The target is an archaemetzincin from an unclassified Candidatus Omnitrophota bacterium, possibly a single domain of it: MRIPGKQIILSAVIAIRIIPLGAVDNSVLNYLKENLSRIFNAQVYIGKREPLPAYAYSKARGQYASRDILNYLARTKEVQEEKVLAVINKDIHAGRFNFVFGQAGPPSGVSIISLFRLYPSYYHLPGDKDLLRKRALKEAVHEIGHLFNLGHCPEPVCVMHFSNTISDTDKKDYQFCAKCQRNLVDK

The starting design is a 91-residue minibinder: DELLRQAIEIFEKKLGVNMDEDDDEDVEEILKYAHVGARDPNRPGFVEYSDEANEALQQLFIAFSRYEKTGDEKYRDEIAKAIQRFRDLMQ

Here is the predicted structure of the unmutated complex.
Amino acid sequence: MRIPGKQIILSAVIAIRIIPLGAVDNSVLNYLKENLSRIFNAQVYIGKREPLPAYAYSKARGQYASRDILNYLARTKEVQEEKVLAVINKDIHAGRFNFVFGQAGPPSGVSIISLFRLYPSYYHLPGDKDLLRKRALKEAVHEIGHLFNLGHCPEPVCVMHFSNTISDTDKKDYQFCAKCQRNLVDK
Amino acid sequence: DELLRQAIEIFEKKLGVNMDEDDDEDVEEILKYAHVGARDPNRPGFVEYSDEANEALQQLFIAFSRYEKTGDEKYRDEIAKAIQRFRDLMQ
Repeated sequence: MRIPGKQIILSAVIAIRIIPLGAVDNSVLNYLKENLSRIFNAQVYIGKREPLPAYAYSKARGQYASRDILNYLARTKEVQEEKVLAVINKDIHAGRFNFVFGQAGPPSGVSIISLFRLYPSYYHLPGDKDLLRKRALKEAVHEIGHLFNLGHCPEPVCVMHFSNTISDTDKKDYQFCAKCQRNLVDK
Repeated sequence: DELLRQAIEIFEKKLGVNMDEDDDEDVEEILKYAHVGARDPNRPGFVEYSDEANEALQQLFIAFSRYEKTGDEKYRDEIAKAIQRFRDLMQ
């Protein structure tokens, strides 16, 4: 059976699933949903809240292992084409490093960010929900950028610039520089 | 094995990394896809490093991890070069 008229070319809609792990501030989740939708031209939705992953917790560190969470997300991913962003309110680490703000698993299309060290109160400053949300968005855009095969960028204001400290995060934008934006579109 | 001890001292004193932990993760992959916060402003003795000094520390950790896994002498040379670069940048 031949479809008459035009050949319809369907563009795949980019879908991003935000998974809250444990108690996570809803104002942050909604902020991420709204802004990630615009930035990536994607359908973004907040998935079912999941419990804090006891299997990933290190008592010695007081932290969750990012690798164990990413492996879980990859194994339990229901829609293989979706990009997954887990959001956790507790501290995380990768390997021997002291902590990470976030981590991506590009082969599996899964990622995680931690809000723990994004709170101004972690740095002994007054609470500031706007600053928390802005920091969270920068980390989320960075990790999702890795899921679209972007590397780290030498431009200090680019969201793909490597953040060694929270000060580096505060200095950069939530947007891709022109070079990274071209690399994102060409994929 | 003075070279490796010097590297471990830098990791523990400058990065606050616990080198006694058992770890099989690929350091290079972590540095590629993770936002590693190696230095916490809340820790005593925090100092902001230049981008070049941070790059030297990352190269040191990669070379150390590669040497741990392979025993290849070229990675010992890379460790020595990265230690010297870091120390020069911190003068």

The site centres on target residues Ala94 to Ala104, which run from a loop into a strand. A short binder strand pairs with this stretch, while nonpolar binder side chains gather around target Phe97. Acidic binder residues meet target Arg61, Arg67 and Arg96, and a binder loop runs past target Tyr123, Asn164 and Thr165. All structures are computed, and whether binding goes up or down is a prediction that no measurement has checked. Each variant is built on, and compared with, the best design so far, called the incumbent.

## Variant 1: positions 17 and 36

With Val17Gln/Val36His, predicted affinity falls sharply. In the incumbent, Val17 lies in a loop against target Arg96 and Phe97, and Val36 sits in the binder strand against target Phe97, Val100 and Phe162. The variant cannot be placed reliably on the target, so its contacts are unknown. Larger, polar side chains probably disrupt this hydrophobic cluster, though either replacement could be responsible.

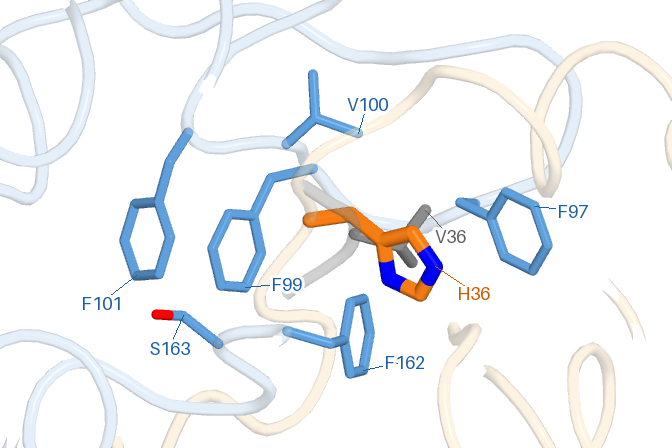
Val36His near target Phe97, Val100 and Phe162, with the old side chain gray, the new one orange and target residues blue. Throughout, dashed lines are the polar contacts of just the one model drawn; a bond that most other predictions lack is treated as absent in the text.

## Variant 2: positions 24 and 68

Asp24His/Glu68Ala lowers predicted affinity. Loop residue Asp24 forms a salt bridge with target Arg67, and Glu68, in helix 3, forms one with target Arg96. Neither new residue keeps a steady hold on the target. The loss of acids that complement these arginines is the likely cause, but their shares cannot be separated.

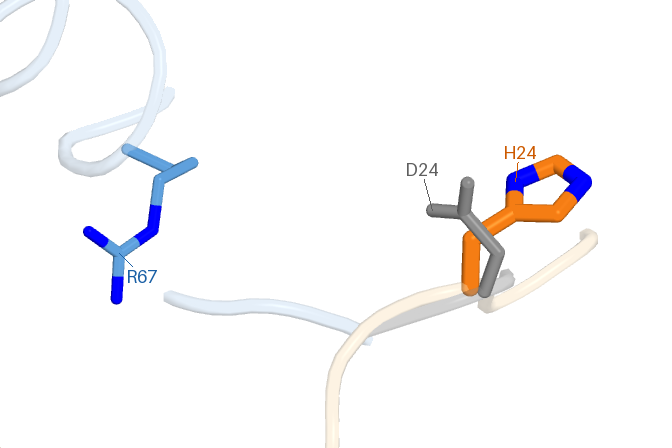
Asp24His beside target Arg67.

## Variant 3: positions 39 and 43

Predicted affinity rises with Arg39Glu/Arg43Lys, and this variant becomes the incumbent. Both loop arginines only graze the target, Arg39 at Phe99, Asn164 and Thr165, and Arg43 at Asn98. Their replacements make no lasting contact.

Nearby, binder Ala38 now rests against target Asn164, and binder Asn42 hydrogen-bonds to the backbone of target Tyr123. Binder His35 gains a hydrogen bond to target Ser163 while leaving His142 and Phe162. The benefit may come from the loop settling differently, and neither replacement can be credited alone.

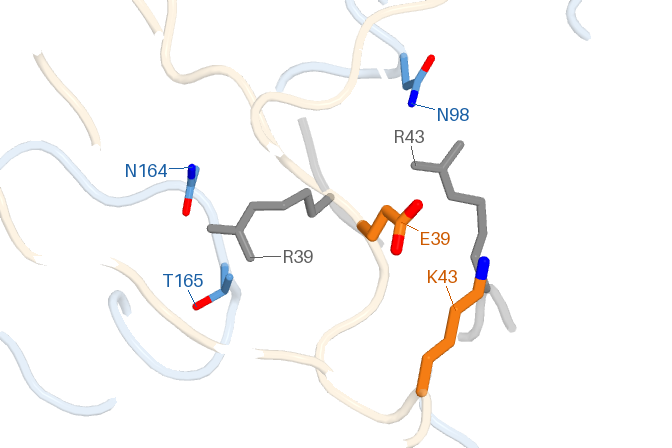
Arg39Glu/Arg43Lys with target Asn98, Asn164 and Thr165.

## Variant 4: position 81

Lys81Glu leaves predicted affinity about level and is not kept. This helix 4 position is clear of the target with either side chain, which probably explains why reversing its charge matters so little.

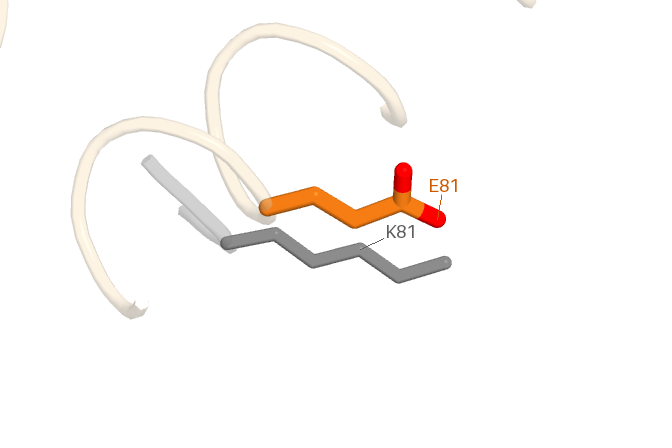
Lys81Glu, with no target residue near enough to draw.

## Variant 5: positions 35 and 42

His35Tyr/Asn42Gln brings a large fall in predicted affinity. His35, in the binder strand, hydrogen-bonds to target Glu139 and Ser163. Tyrosine preserves the backbone pairing with target Phe101 and Gly102 but trades those side-chain bonds for others to Thr169 and Lys172. In the loop, Gln42 leans on target Tyr123 without the hydrogen bond that Asn42 makes to its backbone. Binder Val36 also loses target Phe162.

Tyrosine touches more of the target, yet the shorter histidine may suit this polar pocket better. The replacement at 42 could also contribute.

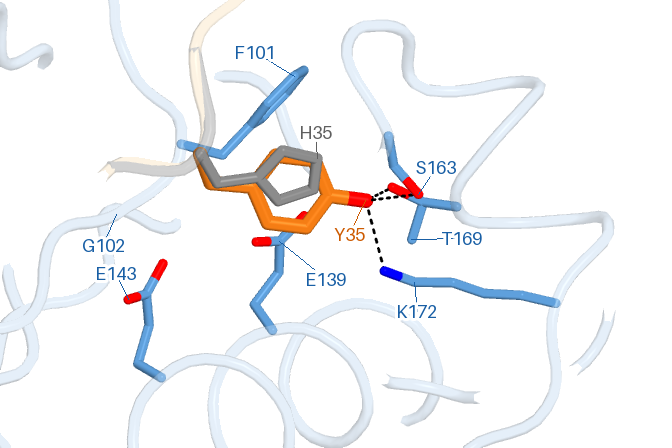
His35Tyr among target Phe101, Glu139, Ser163, Thr169 and Lys172.

## Variant 6: positions 32 and 34

For Lys32Thr/Ala34Ser, predicted affinity falls. Lys32, in helix 2, only brushes target His146 and His152, whereas Thr32 makes a backbone hydrogen bond to His146. Strand residue 34 sits against target Gln103 as either alanine or serine. The contacts do not explain the decline. Threonine's weaker preference for helices and the cost of burying a serine hydroxyl are both possibilities.

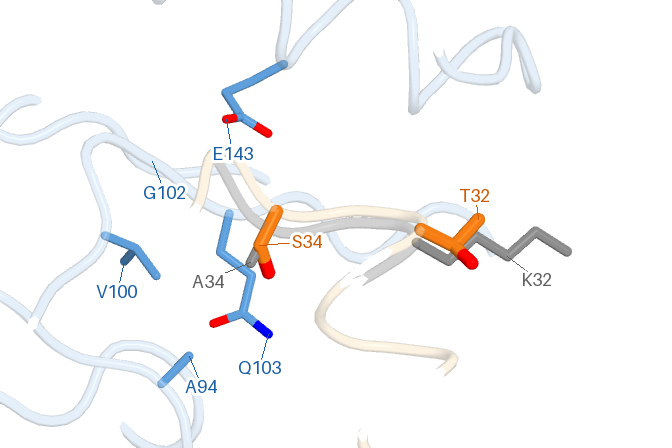
Lys32Thr/Ala34Ser with target Gly102, Gln103 and Glu143.

## Variant 7: position 37

Predicted affinity falls steeply with Gly37Ser. Gly37, just past the binder strand, pairs backbone to backbone with target Phe99. Serine loses that bond, instead pressing against Phe99 and hydrogen-bonding to the backbone of target Asn164. Binder Ala38 and Asn42 lose their contacts with target Asn164 and Tyr123, although binder Asp40 gains links to target Arg117 and Tyr122. Even a small side chain seems to prevent the close backbone approach that glycine allows.

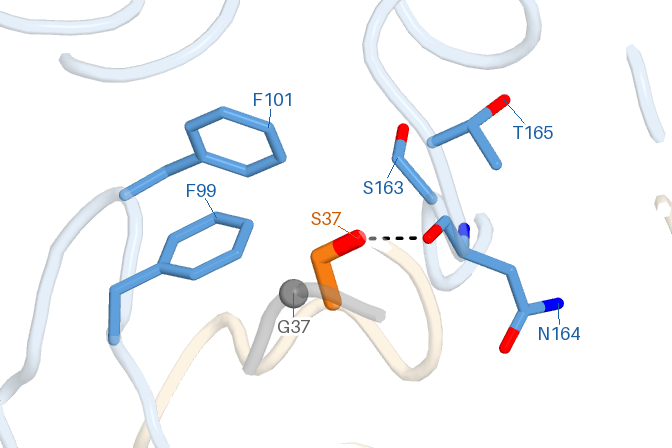
Gly37Ser near target Phe99, Phe101 and Asn164.

## Variant 8: positions 34 and 51

Ala34Glu/Asp51Glu makes predicted affinity fall a long way. Where Ala34 fits against target Gln103, glutamate puts a negative charge close to target Glu143. In helix 3, Glu51 retains the hydrogen bond of Asp51 to target His161 and adds contact with Phe162. Further off, binder Gly16, Asp23 and Val27 lose contacts with the target loop from Arg96 to Asn98. Repulsion at position 34 is the most plausible cause, though it is not tested alone.

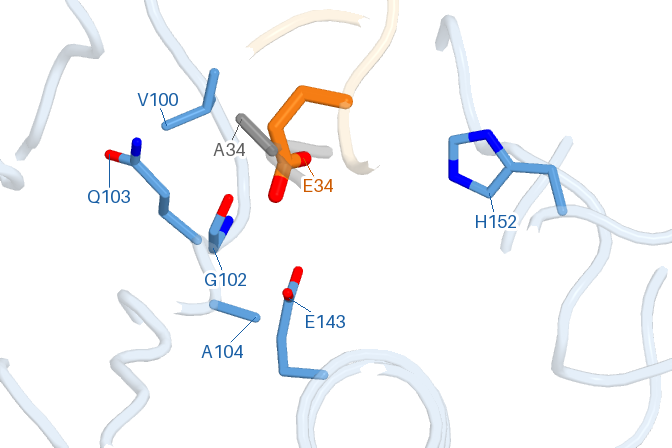
Ala34Glu near target Gln103, Glu143 and His152.

## Variant 9: position 27

Val27Ile causes a large fall in predicted affinity. This helix 2 residue touches target Phe97 before and after, so the contacts offer no explanation. The extra carbon may crowd a tightly packed spot.

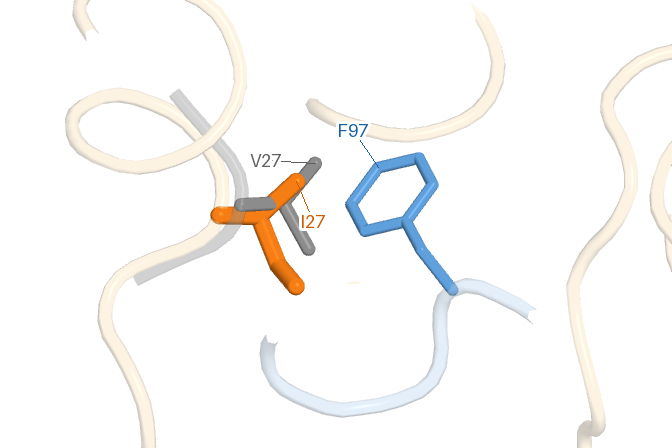
Val27Ile beside target Phe97.

## Variant 10: position 21

Predicted affinity is essentially unchanged by Glu21Gln, and the incumbent stays. Loop residue Glu21 forms a salt bridge with target Arg61 and a backbone hydrogen bond to target Arg96. Glutamine keeps the backbone bond and still lies against Arg61, while binder Asp23 slips off Arg96. This particular salt bridge appears dispensable, perhaps because it is exposed to water.

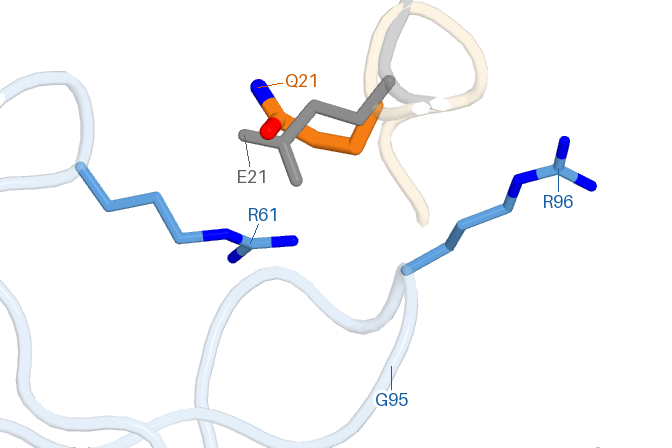
Glu21Gln with target Arg61, Gly95 and Arg96.

## Variant 11: position 11

With Phe11Leu, predicted affinity rises, and the replacement is carried forward in a new incumbent. Neither side chain at this helix 1 position makes steady contact with the target. Elsewhere, binder Phe61 gains contact with target Arg96, and binder Val27 loses contact with target Phe97. The effect is presumably indirect: the smaller leucine may let the binder's helices pack differently around that target loop.

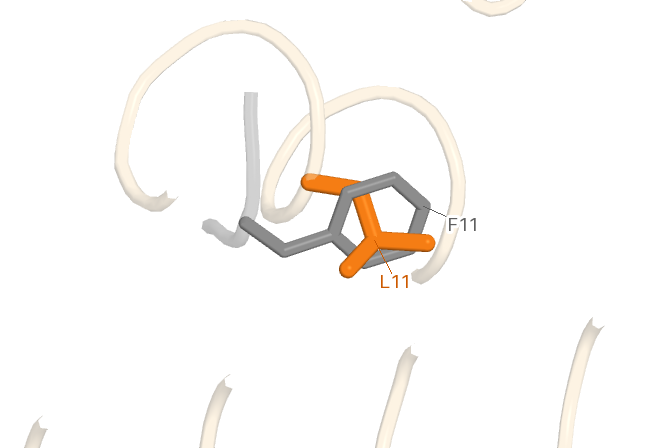
Phe11Leu, with no target residue close enough to show.

## Variant 12: positions 39 and 47

Glu39Tyr/Val47Thr makes no clear difference to predicted affinity and is set aside. In the binder loop, Tyr39 just reaches target Phe99 and Asn164, and position 47 stays off the target. Binder Asp40 picks up target Arg117 and Tyr122, and binder Val27 returns to target Phe97, but binder Val36 loses target Phe162. These shifts may offset one another.

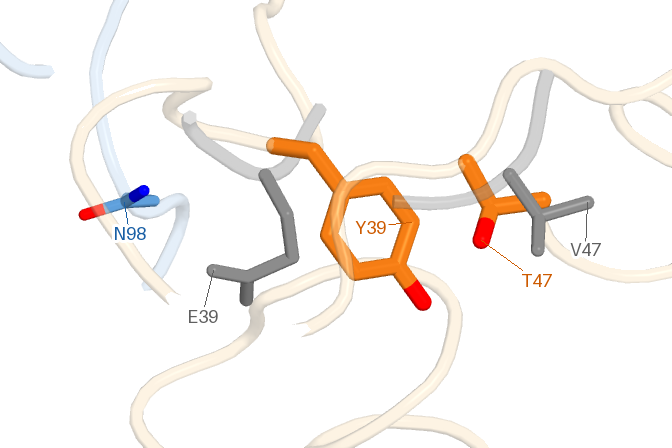
Glu39Tyr/Val47Thr with target Asn98.

## Variant 13: position 39

On its own, Glu39Tyr also leaves predicted affinity steady and is not adopted. Unlike the glutamate, the tyrosine rests on target Tyr123. Binder Asp40 again forms a salt bridge with target Arg117, while binder Val36 loses target Val100 and Phe162. An added aromatic contact at the rim evidently need not give a net gain.

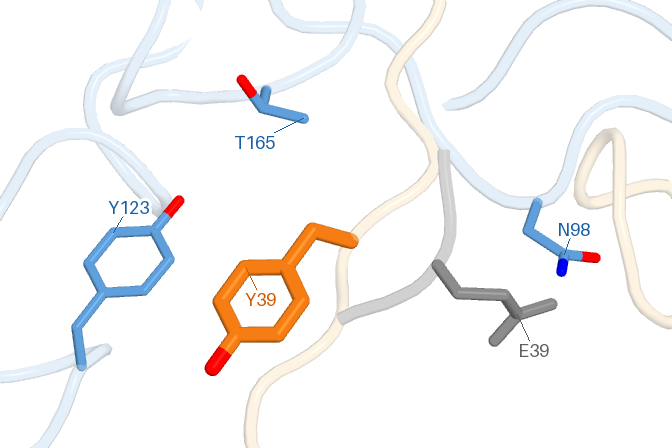
Glu39Tyr near target Asn98, Tyr123 and Thr165.

## Variant 14: position 19

Predicted affinity falls with Met19Arg. Loop residue Met19 lies against target Arg96, whereas arginine finds no stable contact. Binder Gly16 and Glu21 lose backbone hydrogen bonds to target Asn98 and Arg96, and binder Glu25 loses its salt bridge with target Arg67. New contacts, including binder Glu12 and Val27 with target Phe97, do not compensate. A positive charge beside Arg96 probably unsettles the loop.

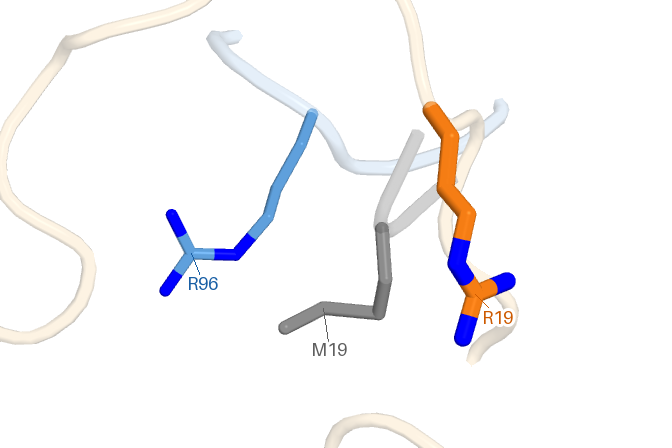
Met19Arg beside target Arg96.

## Variant 15: positions 39 and 79

Glu39Tyr/Ile79Met holds predicted affinity roughly where it is, so the incumbent remains. Tyr39 now lies against target Thr165, and position 79, in helix 4, stays out of the interface. Binder Asp40 again gains target Arg117 and Tyr122, while binder Met19 and Val36 lose target Arg96 and Phe162. Tyr39 finds different partners in each variant, suggesting that it has no well-defined pocket.

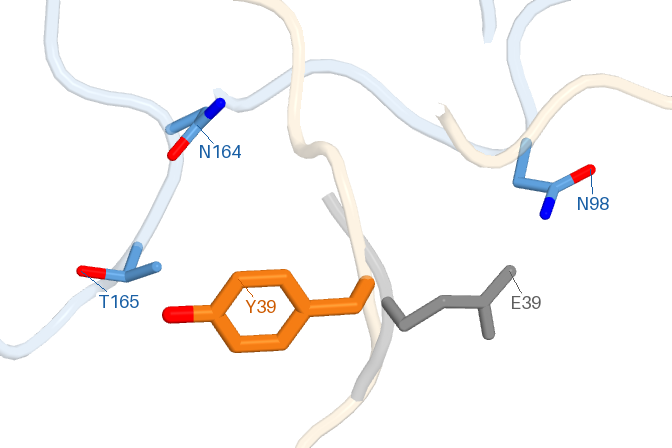
Glu39Tyr near target Asn98, Asn164 and Thr165.

## Final design and what the target wants

The overall best is variant 11, which carries Phe11Leu/Arg39Glu/Arg43Lys: DELLRQAIEILEKKLGVNMDEDDDEDVEEILKYAHVGAEDPNKPGFVEYSDEANEALQQLFIAFSRYEKTGDEKYRDEIAKAIQRFRDLMQ

Its predicted affinity is far above that of the starting design, and its interface is modelled with confidence, although none of the new side chains steadily touches the target.

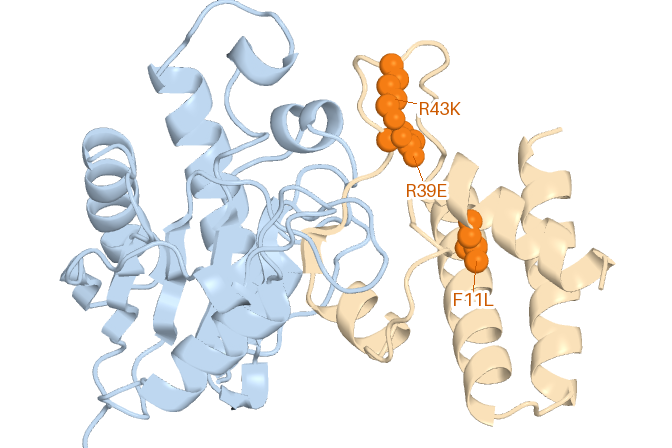
The final complex, with the target pale blue, the binder pale orange and side chains that differ from the start as orange spheres.

The predictions favor a binder whose residues 33 to 37 pair with the target backbone from Phe99 to Ala104. Glycine at 37 has the most direct support. Evidence from paired replacements also favors a small nonpolar residue at 34, with no acid near target Glu143, and histidine at 35 to bond with target Glu139 and Ser163.

Around target Phe97, the predictions favor a snug nonpolar cluster that includes binder Val17, Val36, Ile30, Leu31 and Phe61. Polar replacements at 17 and 36 together fare badly, as does enlarging Val27 to isoleucine. Away from the target surface, leucine is preferred to phenylalanine at 11.

The target's arginines are best met with uncharged methionine at 19, avoiding arginine there, and with acids kept at 24 and 68, which are tested only as a pair. Position 21 accepts glutamine. In the binder's rim loop, Glu39 with Lys43 is favored over the original arginines, while tyrosine at 39 and the replacements at 47, 79 and 81 bring no predicted gain.